Editing a nanobody against a CdiI immunity protein

The target, a CdiI immunity protein domain-containing protein from Gammaproteobacteria: MNLKEHTERICSLLEHSSYEEEAESIQDMYYKVEHLETNHAERISALENLISRCHPRWLGDYYIAGLSYQEWTNLIASFKKKLLKEIKRSRN

The starting nanobody, 115 residues long: QVQLVESGGGLVQAGGSLRLSCAASGFTEIIFIMAWYRQAPGKEREWVAAILVASNETKYADSVKGRFTISRDNAKNTVYLQMNSLKPEDTAVYYCYVMTENEYWGQGTQVTVSA

Residues are numbered sequentially along each chain, without an antibody numbering scheme. The site combines helical target residues, including Glu48, Asn49, Ser52, Arg53, Leu84 and Lys88, with a loop carrying His55, Arg57 and Trp58. At the start, the nanobody's CDR1 lies against Glu48, Ser52 and His55, CDR2 against Asn49, Arg53 and Trp58, and CDR3 against His55, Leu84 and Lys88. All structures and effects here are inferred from computer predictions, and none is measured. Each step is made on the running best and compared with it.

Step 1 is Ile30Asp in CDR1, and the modelled interface is essentially unchanged. The isoleucine rests against target Glu48 and Arg91. The aspartate instead puts a negative charge near Glu48, and the salt bridge from nanobody Glu101 to target Lys88 disappears. These apparent costs do not show in the outcome, and the starting design remains the running best.

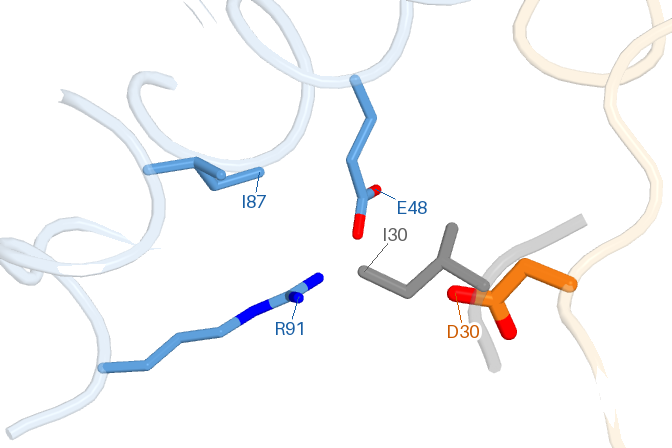
Ile30Asp near target Glu48, Ile87 and Arg91, with the old side chain in gray, the new one in orange and target residues in blue. The close-ups each come from a single predicted structure, whose polar contacts are dashed; a bond that most other predictions lack is treated as absent in the text.

Step 2 tries Lys59Tyr in CDR2, with a negative predicted effect. The lysine lies along target Trp58 and hydrogen bonds to its backbone. A rigid ring may be unable to do both as a flexible amine-tipped chain can, but the variant cannot be placed reliably enough to check. Lysine stays.

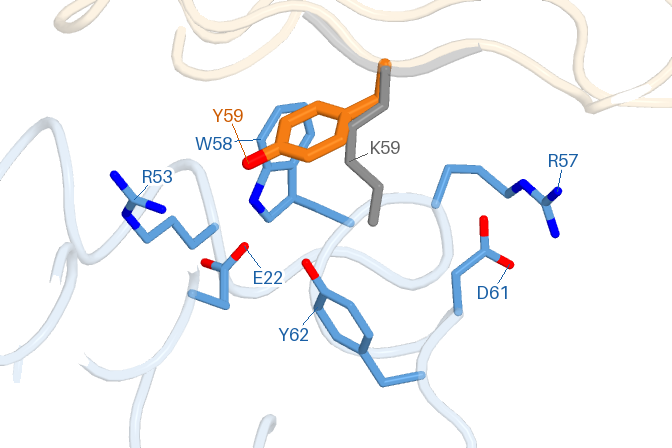
Lys59Tyr laid onto the earlier pose, near target Arg57, Trp58, Asp61 and Tyr62.

Step 3 combines Ile30Asp/Glu57Asp, and the modelled interface improves greatly. In CDR2, Glu57 forms a salt bridge with target Arg53 and leans on Trp58. The shorter Asp57 keeps the bridge and hydrogen bonds to Asn49, while Asp30 has no consistent partner. The nanobody shifts, so its Tyr37 and Lys59 reach target Asp61 and its Ala50 meets Trp58, although its Phe32 leaves Glu48, Ile51 and Ser52.

Since Ile30Asp alone does little, the shorter acid at 57 is the likelier cause, but it is never tried by itself. Both edits enter the running best.

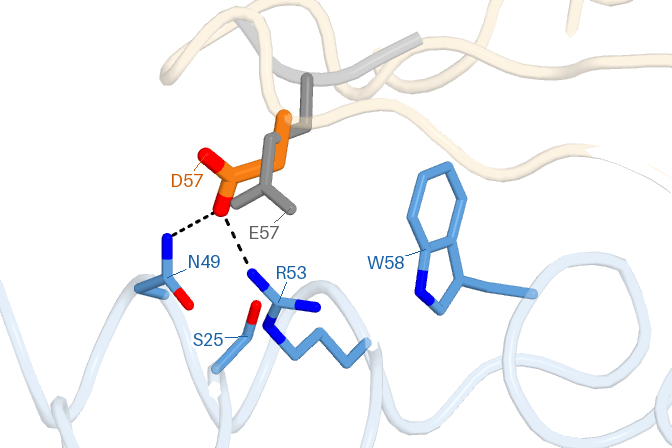
Glu57Asp with target Asn49, Arg53 and Trp58.

With step 4, Ile31Tyr in CDR1, the predicted effect is neutral. Neither side chain makes a lasting contact with the target, which probably explains why the added ring matters so little. The edit is not kept.

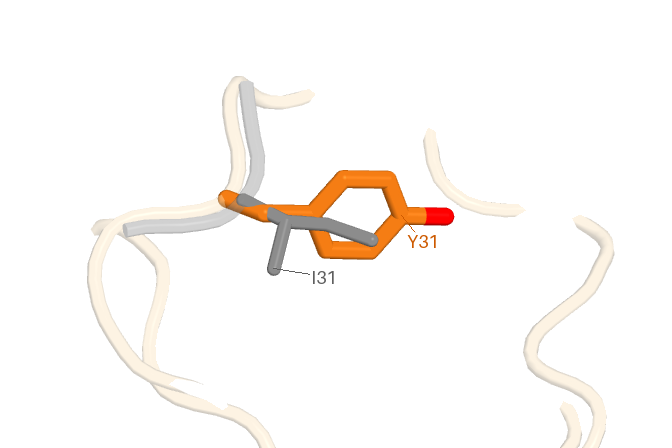
Ile31Tyr, with no target residue close enough to be drawn.

Step 5 makes Ser55Val in CDR2, and the modelled interface deteriorates sharply. The serine only grazes target Asn49, yet with valine the model finds no dependable binding position. A branched, nonpolar group may crowd this polar spot or disturb the shape of CDR2. Serine is retained.

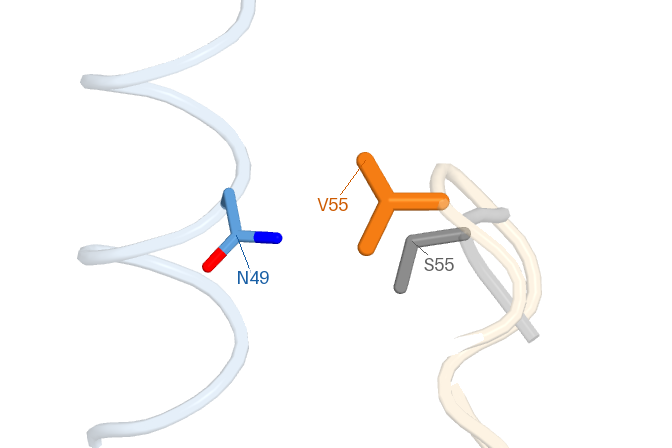
Ser55Val beside target Asn49.

Step 6, Ser55Ile, also has a strongly negative predicted effect. The light contact with target Asn49 again gives way to an uncertain placement, and the edit is dropped. Isoleucine branches close to the backbone as valine does, so the same explanation may apply.

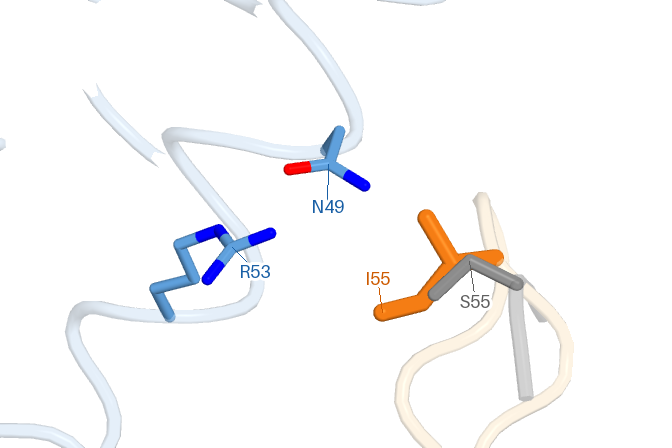
Ser55Ile beside target Asn49 and Arg53.

For step 7, Ile33Met/Met99Ser, the modelled interface deteriorates. In CDR1, Ile33 touches target His55, Arg57 and Trp58, and methionine gives up His55. In CDR3, Ser99 replaces methionine's packing against His55 with a hydrogen bond. Nanobody Lys59 also loses its salt bridge to target Asp61. Thinner packing around the histidine may be the cost, though the edits cannot be separated. Neither is kept.

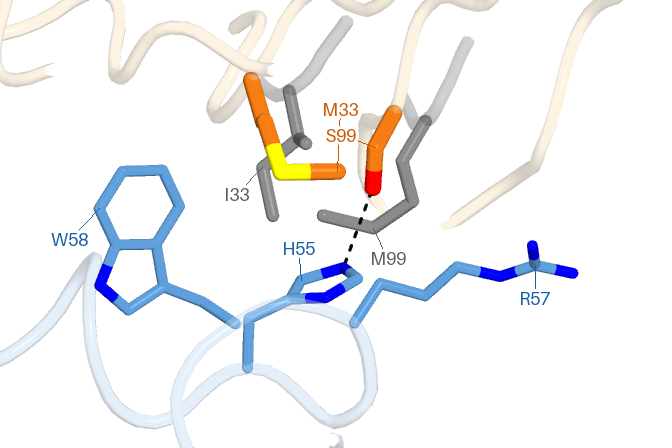
Ile33Met/Met99Ser with target His55, Arg57 and Trp58.

Step 8 introduces Leu52Asn in CDR2, and the predicted effect is negative. The leucine sits against target Ser52, Arg53 and Trp58. Asparagine instead hydrogen bonds to Ser52 and the Asn49 backbone, and the nanobody moves. CDR1 gains contacts with target Glu48, Ile51 and Arg91, but the links from nanobody Asp57 to Arg53, Tyr37 to Asp61 and Lys59 to the Trp58 backbone break. The new bonds apparently do not repay these losses, so leucine stays.

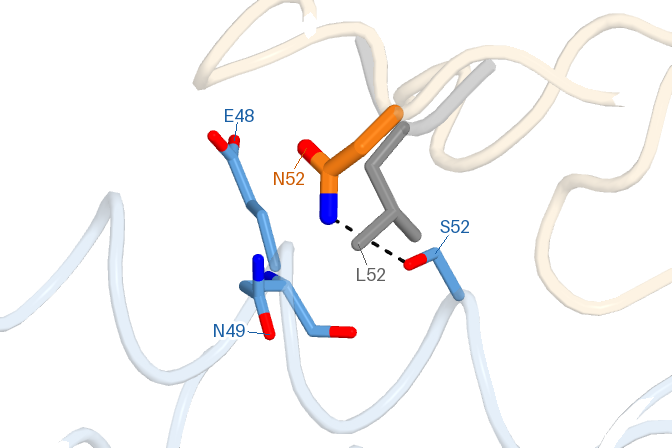
Leu52Asn near target Glu48, Asn49 and Ser52, with the old binder laid onto the new pose.

Step 9 pairs Ile33Leu/Asp57Val, and the modelled interface deteriorates badly. Ile33 lies against the target loop, and Asp57 bonds to target Asn49 and Arg53. The variant has no trustworthy docking arrangement. Valine can supply neither of aspartate's polar interactions, a plausible cause, but the reshaped side chain at 33 may contribute. Both are discarded.

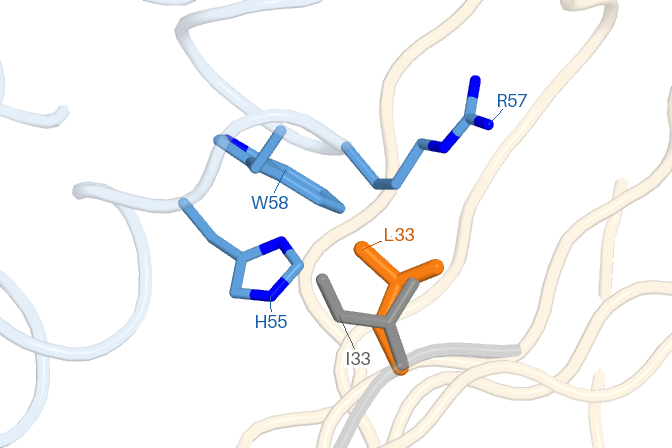
Ile33Leu laid onto the earlier pose, with target His55, Arg57 and Trp58.

In step 10, Ser55Leu/Glu103Tyr, the predicted effect is strongly negative. The pair puts another bulky hydrophobe near target Asn49 and removes the CDR3 acid that forms a salt bridge with target Arg57. Either could explain why the model cannot settle on a complex, and neither is carried forward.

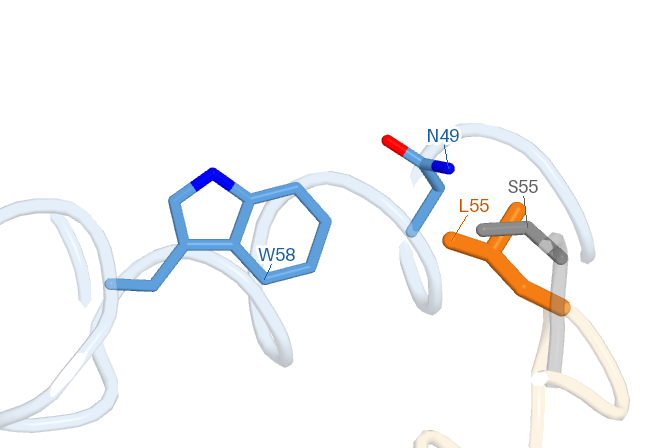
Ser55Leu near target Asn49 and Trp58.

Step 11 is Ile33Tyr, and the modelled interface improves by a large margin. Isoleucine offers the target loop only nonpolar contact. Tyrosine still lies against His55 and Trp58, and adds hydrogen bonds to His55 and the Arg57 backbone. A ring with a polar tip seems well matched to a loop offering both aromatic surfaces and bonding partners.

The nanobody shifts again. Its Asp30 pairs with target Arg91, though close to the like-charged Glu48, and its Phe32 returns to Glu48. Its Tyr37, Ala50 and Leu52 draw away from Asp61, Trp58 and Arg53, respectively. Tyr33 joins the running best.

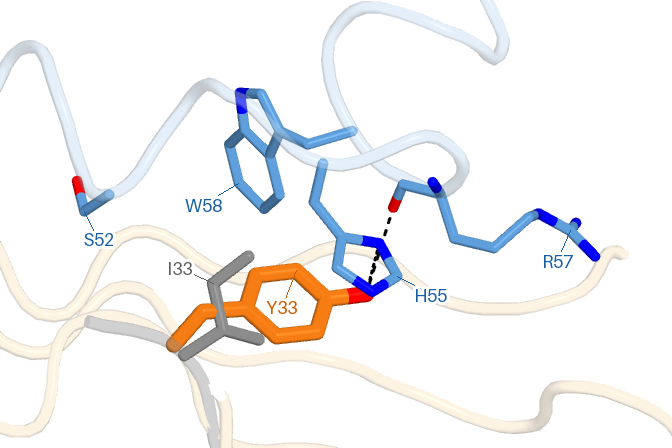
Ile33Tyr with target Ser52, His55, Arg57 and Trp58, the old binder laid onto the new pose.

Step 12, Tyr33Phe/Leu52Glu, has a heavily negative predicted effect. It removes the hydroxyl that lets Tyr33 hydrogen bond to the target loop, and puts a charge where leucine meets target Ser52 and Trp58. No reliable complex emerges, and the share of each edit is unknown. Both are dropped.

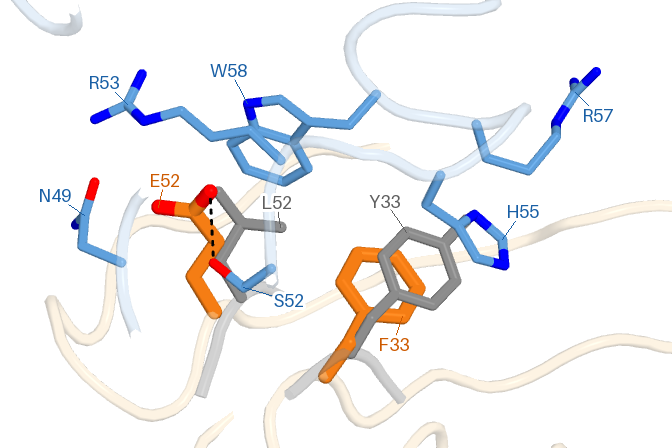
Tyr33Phe/Leu52Glu among target Ser52, Arg53, His55, Arg57 and Trp58.

Step 13 brings Leu52Phe/Lys59Ile, and the modelled interface deteriorates severely. Both original residues touch target Trp58, and Lys59 now hydrogen bonds to target Tyr62. Phenylalanine adds bulk and isoleucine cannot make that bond, but the variant's position is too uncertain to show which matters. The running best stands.

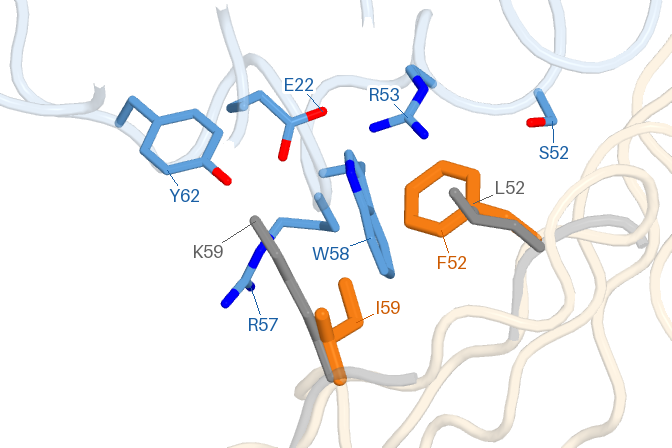
Leu52Phe/Lys59Ile laid onto the earlier pose, near target Ser52, Arg53, Trp58 and Tyr62.

At step 14, Tyr97Leu in CDR3, the modelled interface holds about level. The tyrosine rests against target His55 and hydrogen bonds to it, whereas leucine hardly reaches it. Nanobody Glu103 picks up a hydrogen bond to His55 and Leu52 regains target Arg53, which may compensate. With no clear gain, tyrosine stays.

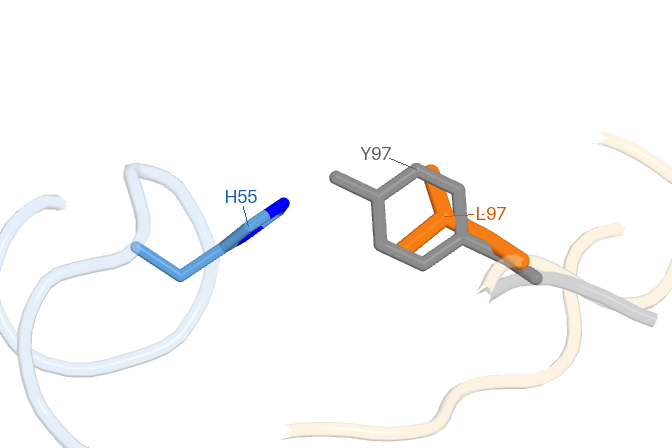
Tyr97Leu beside target His55.

Step 15 tests Ser55Asn/Glu101Ile, and the predicted effect is strongly negative. Asn55 only brushes target Asn49 and Arg53. The bigger change is in CDR3, where Glu101 lies against target Leu84, forms a salt bridge with Lys88 and bonds through its backbone to Lys80. Isoleucine holds none of these, and neighbouring Thr100 also lets go of Lys80. That points toward position 101, although Asn55 may cost something too. The pair is rejected.

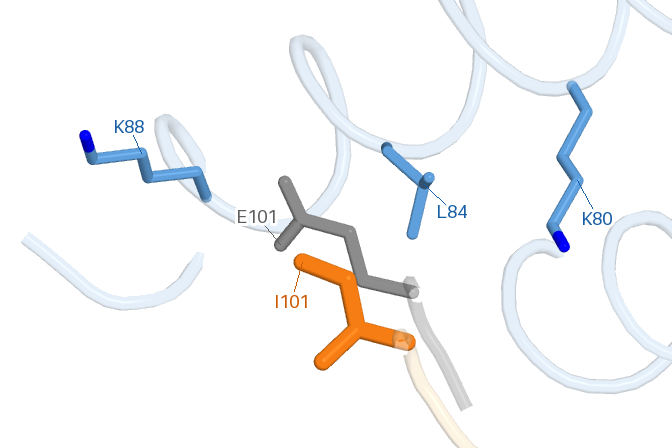
Glu101Ile with target Lys80, Leu84 and Lys88.

Step 16 makes Ala50Ile in CDR2, and the modelled interface deteriorates steeply. Alanine is only just in reach of target Trp58, and with isoleucine the nanobody has no well-defined placement. There may be no room for more than a small side chain beside the indole ring. Alanine stays.

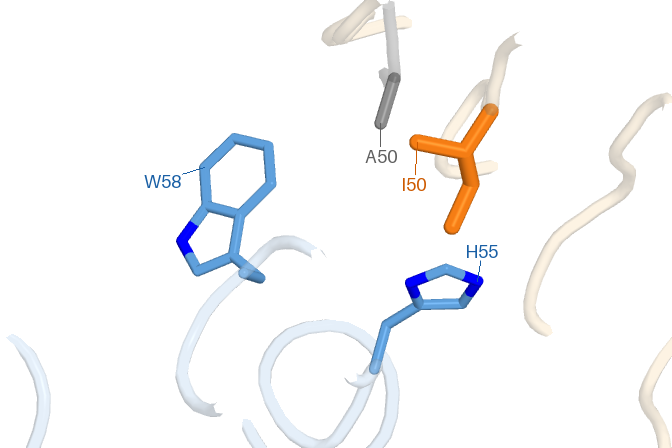
Ala50Ile near target His55 and Trp58.

For step 17, Leu52Asn/Thr100Ser, the predicted effect is markedly negative. Asn52 still touches target Ser52 and Trp58, and Ser100 keeps the CDR3 backbone bond to target Lys80. Elsewhere, nanobody Tyr33 loses its hydrogen bond to His55, Asp57 its salt bridge to Arg53 and Lys59 its bond to Tyr62, despite new bonds from Phe32 to Ser52 and Lys59 to Trp58. The Arg53 bridge also breaks in step 8, suggesting that leucine helps position its neighbours. Neither edit is kept.

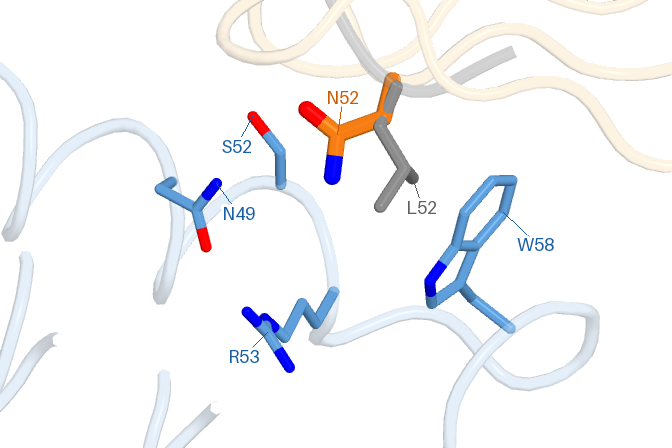
Leu52Asn with target Asn49, Ser52, Arg53 and Trp58.

Step 18 takes Leu52Phe alone, and the modelled interface deteriorates sharply. Leucine's fit against target Ser52 and Trp58 gives way to an unresolved placement, perhaps because the ring is too large for the space. This edit could therefore account for step 13 by itself, and it is set aside.

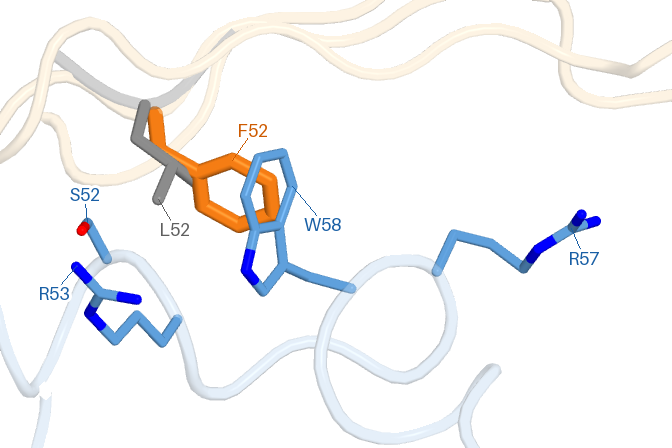
Leu52Phe laid onto the earlier pose, with target Ser52, Arg53, Arg57 and Trp58.

Step 19 is Asp30Glu/Leu52Ile, with a strongly negative predicted effect. Glu30 loses the salt bridge to target Arg91 and presses against the like-charged Glu48. Ile52 keeps target Ser52 and Trp58 and adds Arg53. Nanobody Phe32 gains a backbone bond to Ser52, while Thr100 loses its own to Lys80. Charge repulsion or the altered branching at 52 could be responsible, and both edits are dropped.

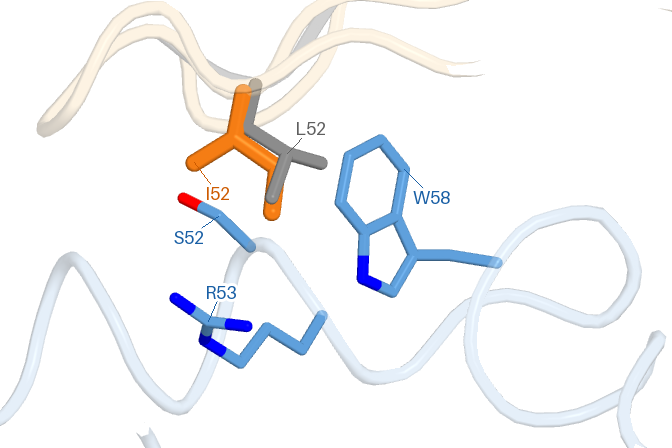
Leu52Ile with target Ser52, Arg53 and Trp58.

The best design overall comes from step 11 and carries Ile30Asp/Ile33Tyr/Glu57Asp. Its interface is confidently modelled and greatly improved over the start.

Its sequence is: QVQLVESGGGLVQAGGSLRLSCAASGFTEDIFYMAWYRQAPGKEREWVAAILVASNDTKYADSVKGRFTISRDNAKNTVYLQMNSLKPEDTAVYYCYVMTENEYWGQGTQVTVSA

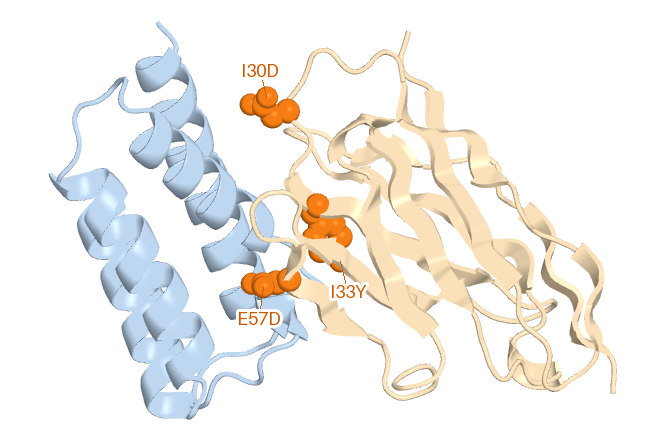
The final complex, with the target in pale blue, the nanobody in pale orange and the side chains that differ from the start as orange spheres.

For this target, the predictions favor a binder that combines packing and hydrogen bonds at the His55 to Trp58 loop. Tyrosine at nanobody position 33 does both and is the clearest single gain. Around it, they favor leucine at 52 against target Ser52 and Trp58, a short acid at 57 facing Arg53, and lysine at 59 along Trp58 and reaching Tyr62. On the helical side, the favored design has Phe32 against target Ile51 and Leu84, Glu101 paired with Lys88, and Asp30 paired with Arg91, though the evidence for the two acids comes from combined edits and Phe32 is never varied.

The predictions argue against enlarging nanobody Ala50 or Ser55, however slight their contacts look, and against replacing Leu52 with a polar or aromatic residue. Designs that remove the charges at 57, 59, 101 or 103 also fare worse, usually alongside another edit. Positions 31 and 97 tolerate the substitutions tried, without predicted benefit.